A protein surface that mixes acidic side chains, basic side chains and small nonpolar patches poses an awkward chemical problem. A binder must cover the greasy parts while finding partners for the polar groups it takes away from water. The site considered here is such a surface, mostly helical, on 2-amino-4-hydroxy-6-hydroxymethyldihydropteridine pyrophosphokinase from Prevotella. The binder is an antibody Fv. Every structure and every change in binding described here comes from computation, not from experiment.

Target sequence: MATLKQNASEQPKTNHPKTQQRMNKVIVAIGSNYDSRPRIEAAKKSLQRLIHNAGFTPEKETAPIGVSLPCANYTNLLAYGYTDISIDSLREHLKDIEKACGDKREERRKGKVAMDLDILLYGSSHHHDADWQRDYIKEMIHSIHHFLQDVNNIKQQ

Starting design: VH: EVQLVESGGGLVQPGGSLRLSCAASGFTFSKHKMNWVRQAPGKGLEWVANINQRLGIPYYVDSVRGRFTISRDNAKNSLYLQMNSLRAEDTAVYYCARNMLSSGGYVIWALDYWGQGTLVTVSS VL: DIQMTQSPSTLSASVGDRVTITCRASQSVDDDLAWYQQKPRKAPKLLIYKASTLHSGVPSRFSGSGSGTEFTLTISSLQPDDFATYYCQQEDDAVWTFGGGTKVEIK

Backbone model:
């Protein structure tokens, strides 16, 4: 039985560039279903300081998945840009942002998600594969196709 | 050589304020979470606050929340603790300490270097 | 809210003795536990992190073990330099807790 630990540390090796600061493309999914406006604004401010050249998609509301207890709709968007830190360091920073936005494990068990930040893309590695299959994710990803094409055309300048 | 040097301690009356400083050298300050830990005379260690390396997101022990403010200035390699509404139970030696980093550059939950401490005495 | 119980609070031992100090958490902390040594009027020094990993420069007579809720620090052969107070420390969801300390007195 495979343990629950992450497989982000198993990222493929890249060529060693001459510069010390290699920037990786990142896409971070942002979600909140509880008092979401001020929480999303705070998260965006922190993400702008964390992600270089940060961009954000328009917000989109979705129904809660699973239709369990009384959950408000989610407000969702993507943050996209570049990072100079490892994926594990990025996850650590994202967890700090979630908690600063009022996210609490106990409240999540009750269906209240104050802030959820998930890495969808780091460099060339996709993460949270199930999320990539969701219609609203596909729609938001399509809205930033120019950013994704830059990955395939790294030399366009 | 890693160095952390605290300053700003002293004698203050209840309800007063003090600002502690910690000057860091010998390492890349902006890559480490930073902490304040205190020790009341003859007592054990108590963690007080920490602060995120890039974003400056703070955490506090409940007994100081709303009264203390941790901050950092990465350009000056400095950590600060603004202490307001001080109480007798805040009397302690206050240590500056850094979180250890893994070889991959992310935080390990252990404090690998500590300053020598600065004494804060809150007394009438 | 995690409580850390450290035992014994004080122990006396002779040079060369094997010393064991116990730290118990009220909930599982996996292996997120560190051990520190503090001498009088000095700052603590990190000995062990992640329950069992020896910090650089720490003598090999120190070792840590355990996971979940019960952890031990062992000094295989006590030396005069090991007279100190020892603290365990855990982190869970950004909350940091130290044990009450164990003072090791050398006879």

Binder residues carry the prefix H: for the heavy chain or L: for the light chain, and are numbered sequentially along each. Residues without a prefix, such as the histidine H93, belong to the target. Each variant is compared with the parent, the best design so far.

In the starting model, CDR-H2 lies across R49, L50, H93, D96 and I97 and reaches D84. CDR-H1 meets E92 and D96, CDR-H3 rests on D88 and E92, and CDR-L3 touches K99.

What does H:I57V, in CDR-H2, do to the starting design?

Prediction: The variant comes out far behind. The isoleucine packs against D96, I97 and A100, whereas with valine the model finds no reliable binding arrangement. Valine is only one carbon smaller, so this patch may need the full reach of isoleucine.

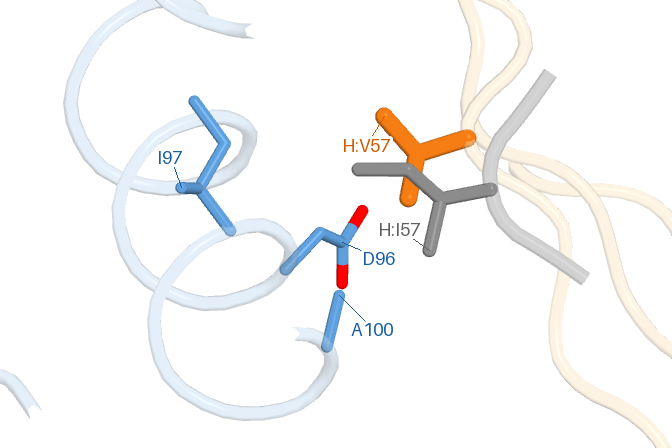
H:I57V near D96, I97 and A100, with the old side chain in gray, the new one in orange and target residues in blue. In every panel, a dashed line is a polar contact in that particular model; the text counts only contacts that most of the models share.

How does H:K33R + H:L55I + H:V107I fare, with a substitution in each heavy-chain CDR?

Prediction: It comes out far ahead and becomes the parent. Arginine keeps the lysine's salt bridges to E92 and D96. H:I55 covers R49, L50, H93 and I97 as leucine does, though without the backbone hydrogen bond to R49, and H:I107 stays against E92. The pose shifts, adding packing of H:Y59 on D96 and L:A94 on K99. These conservative changes may improve the overall fit, but none can be credited individually.

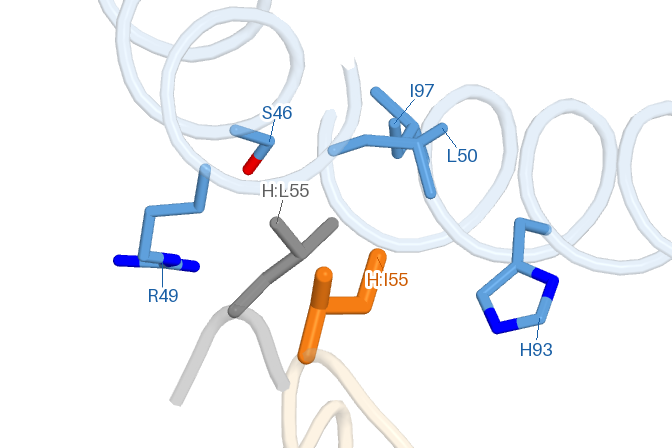
H:L55I among S46, R49, L50, H93 and I97.

What follows from H:R54I + H:S103D + H:W109R, spanning CDR-H2 and CDR-H3?

Prediction: This combination falls far behind, with no dependable pose. In the parent, H:R54 forms a salt bridge with D84 and a hydrogen bond with H52, and an isoleucine side chain can make neither. H:S103 and H:W109 have no consistent target contact. The arginine is a natural suspect, though this variant cannot separate the substitutions.

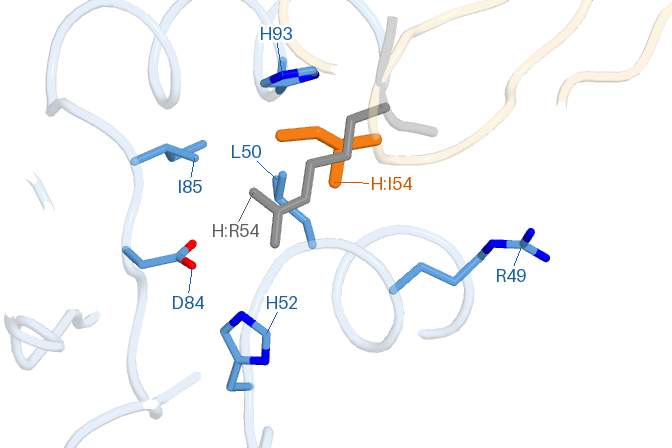
H:R54I with R49, L50, H52, D84, I85 and H93.

And H:W109R by itself?

Prediction: It lands behind the parent. Neither side chain holds a steady contact with the target, yet the pose moves and L:A94 leaves K99. Direct contacts do not explain this; the tryptophan may support the shape of CDR-H3.

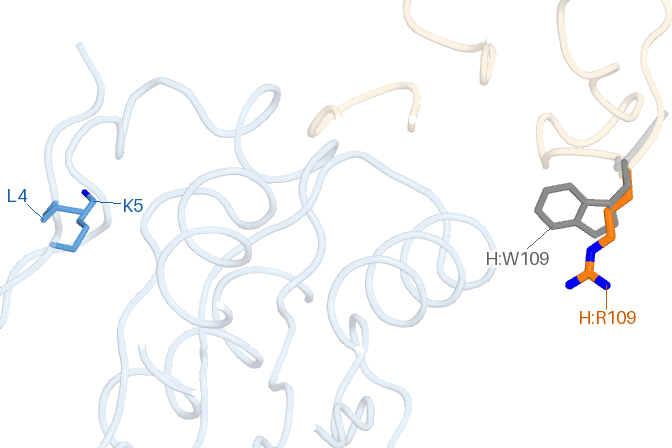
H:W109R shown with target residues L4 and K5.

Where does H:R33I + H:S103D + H:Y106F, in CDR-H1 and CDR-H3, leave the design?

Prediction: Far behind, and without a credible model of the complex. Isoleucine cannot replace the salt bridges from H:R33 to E92 and D96. The variant also adds an acid to a loop facing acidic residues and removes the hydroxyl from H:Y106, which packs on D88 in the parent. Any of these could contribute.

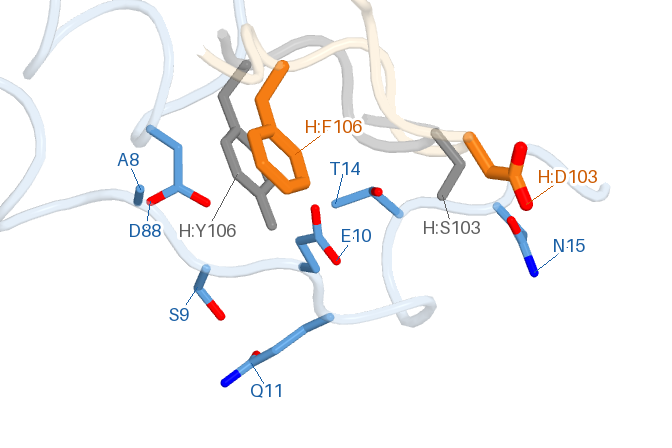
H:Y106F and H:S103D overlaid on the parent's pose, with D88 and target residues including A8, S9, E10 and Q11.

What happens with the single substitution H:R33N?

Prediction: The variant ends up far behind, and no convincing pose emerges. Asparagine is polar, but too short and uncharged to reproduce the bridges to E92 and D96. Together with the isoleucine variant, this suggests that the acidic pair needs a long, positive partner.

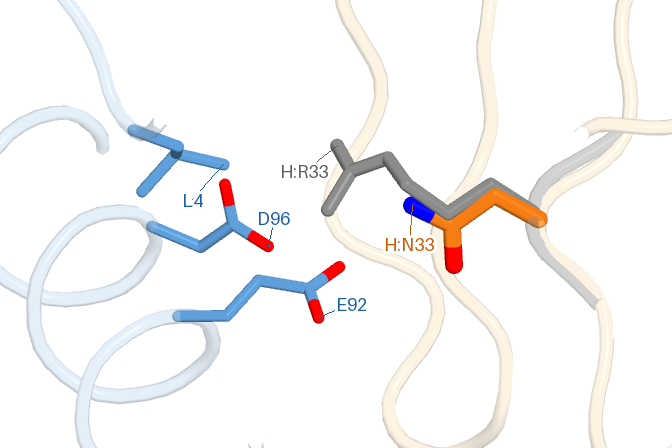
H:R33N overlaid on the parent's pose, beside E92 and D96.

How does the CDR-H3 substitution H:Y106E compare?

Prediction: It comes out ahead and is carried forward. Tyrosine packs on D88, while glutamate accepts hydrogen bonds from S86 and S89. Its negative charge also sits close to that of D88, normally a penalty. The serine bonds may outweigh that repulsion, especially if water screens the charges.

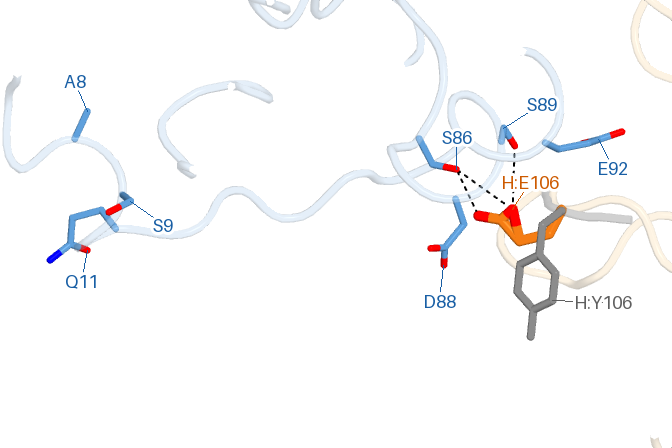
H:Y106E near S86, D88, S89 and E92.

What is the effect of H:Q53S, in CDR-H2?

Prediction: Serine moves the design ahead, giving a new parent. Glutamine merely leans on H93, whereas serine hydrogen-bonds to it. H:N52 now packs on H93 and D96, and H:R54 on L50. In exchange, H:R54 loses its bond to H52, H:I55 leaves H93, and H:E106 lets go of S86. The smaller side chain plausibly lets the loop settle more snugly.

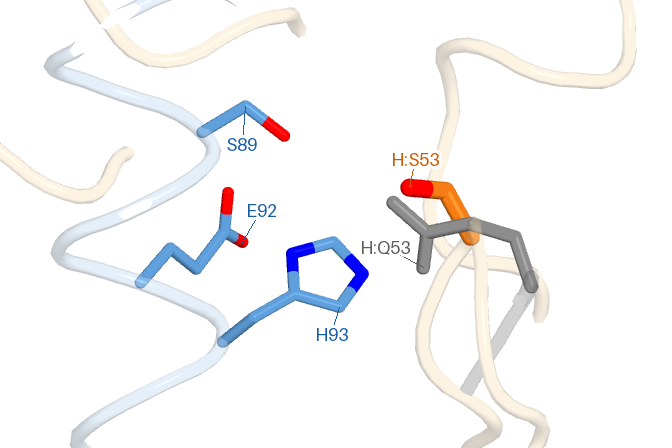
H:Q53S beside S89, E92 and H93.

What about H:R54L, at the next position along the loop?

Prediction: Leucine comes out behind. In this parent, the arginine packs on L50 and H93, bridges to D84 and bonds to H93 through its backbone. Leucine keeps the H93 contacts and picks up I85, but gives up L50 and the salt bridge. The new nonpolar contact apparently does not repay those losses.

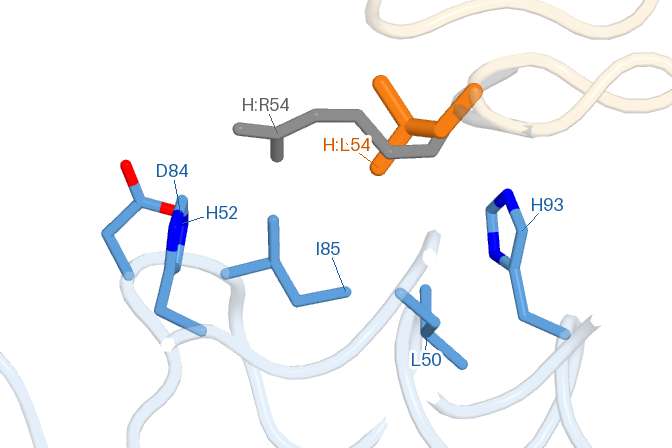
H:R54L among L50, H52, D84, I85 and H93.

How does H:R54Q do at the same position?

Prediction: It trails far behind the parent. Of the arginine's contacts, glutamine retains only the packing on H93. Elsewhere, H:N52 comes off H93, the backbone hydrogen bonds from H:G104 and H:G105 to D88 disappear, and H:E106 draws close to the like charge of D88. A neutral amide seems a poor stand-in for the charged group.

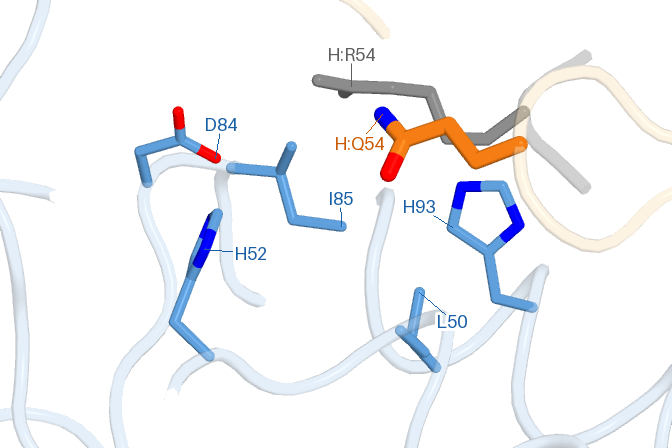
H:R54Q with L50, H52, D84, I85 and H93.

What does H:S53D bring?

Prediction: Aspartate puts the design far behind. It still hydrogen-bonds to H93, but the pose shifts, H:N52 loses its packing on H93 and D96, and H:R54 loses its backbone bond to H93. H:I55 returns to H93 and H:E106 to S86. A negative charge may sit poorly against this acidic helix, even with the local bond preserved.

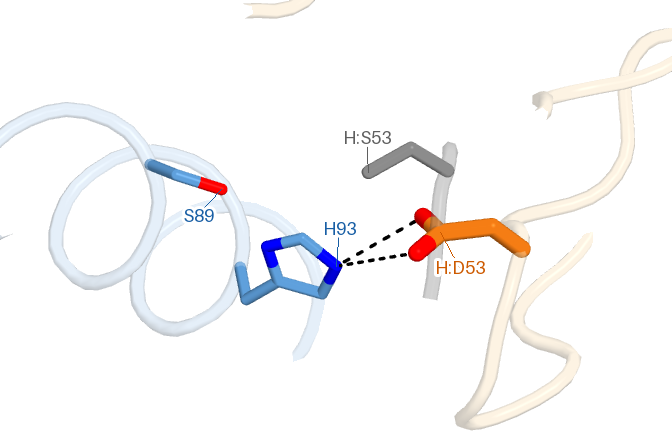
H:S53D next to S89 and H93.

How does the neighboring substitution H:N52S turn out?

Prediction: The variant drops far behind. Asparagine packs on H93 and D96 and hydrogen-bonds to D96, while the shorter serine only grazes D96. The binder shifts, and H:R54 loses its salt bridge to D84, its packing on L50 and its backbone bond to H93. CDR-H3 makes new contacts with S89 and D88, but H:E106 also nears the charge of D88. The asparagine probably holds CDR-H2 in register.

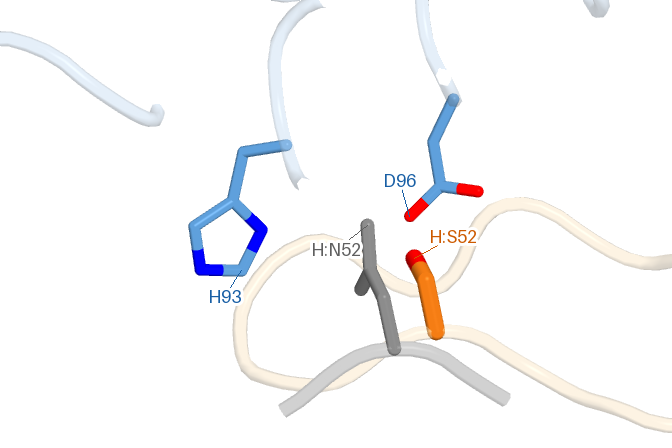
H:N52S beside H93 and D96.

What comes of H:S103Y + H:I107L + L:D92F, across CDR-H3 and CDR-L3?

Prediction: It comes out about level, and the parent stays. Tyrosine, like serine, only brushes D88, and H:L107 adds R91 to the packing on E92. L:F92 trades a salt bridge with R105 for packing against it, while L:D93 takes up a bridge to R105. H:S102 gains contact with E92 and L:A94 loses K99. Gains and losses may cancel, or each may be small.

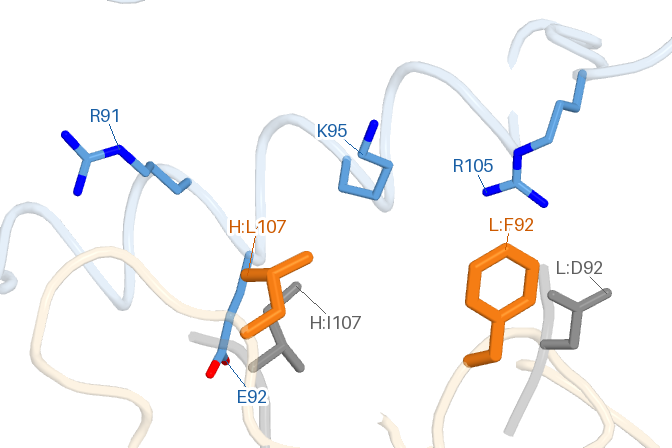
H:I107L and L:D92F with R91, E92, K95 and R105.

What does H:R54I do on its own?

Prediction: It comes out far behind. Isoleucine packs on L50, I85 and H93 and keeps the backbone bond to H93, but the pose shifts and D84 loses its partner. Leucine, glutamine and isoleucine all lack that salt bridge and all trail arginine, which points to the charge as important. The contacts do not clearly explain why leucine suffers least.

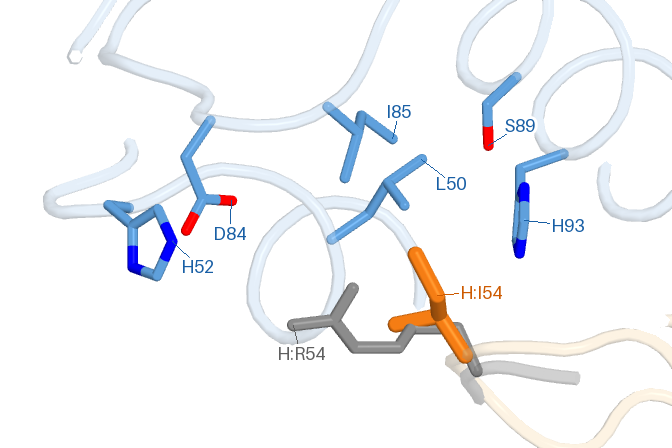
H:R54I among L50, H52, D84, I85, S89 and H93.

The best design overall carries H:K33R + H:Q53S + H:L55I + H:Y106E + H:V107I. It comes out far ahead of the start in the prediction, with a confidently modelled interface.

Final design: VH: EVQLVESGGGLVQPGGSLRLSCAASGFTFSKHRMNWVRQAPGKGLEWVANINSRIGIPYYVDSVRGRFTISRDNAKNSLYLQMNSLRAEDTAVYYCARNMLSSGGEIIWALDYWGQGTLVTVSS VL: DIQMTQSPSTLSASVGDRVTITCRASQSVDDDLAWYQQKPRKAPKLLIYKASTLHSGVPSRFSGSGSGTEFTLTISSLQPDDFATYYCQQEDDAVWTFGGGTKVEIK

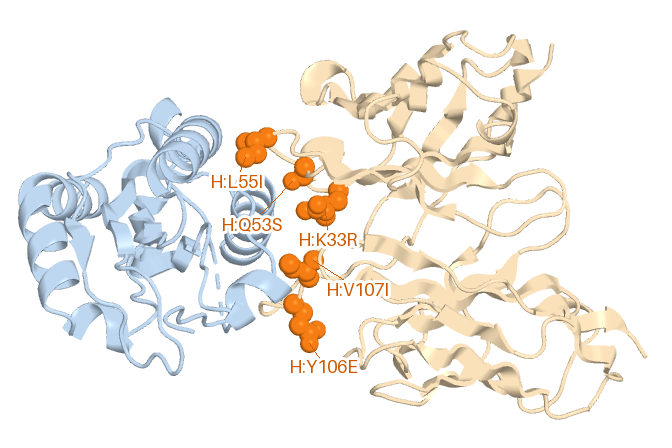
The whole final complex, with the target in pale blue, the binder in pale orange and side chains that differ from the start as orange spheres.

For this target, the predictions favor long positive side chains facing its acids: H:R33 at E92 and D96, and H:R54 at D84. In CDR-H2 they favor asparagine at position 52 to bond with D96, and a small, neutral hydrogen-bonding residue at 53 for H93. Nonpolar cover comes from H:I55 on L50 and I97 and H:I57 on I97, with H:I107 against E92. Glutamate is preferred to tyrosine at H:106, although it keeps no steady contact in the final model. At the edge, H:Y59 meets D96 and K99, and the light-chain aspartates L:D92 and L:D93 pair with R105 and K99, though L:D92 appears replaceable in at least one combination.

The predictions argue against neutralizing either arginine, shortening H:N52 or H:I57, placing an acid at H:53, or swapping H:W109 for arginine, even though that tryptophan makes no steady contact with the target.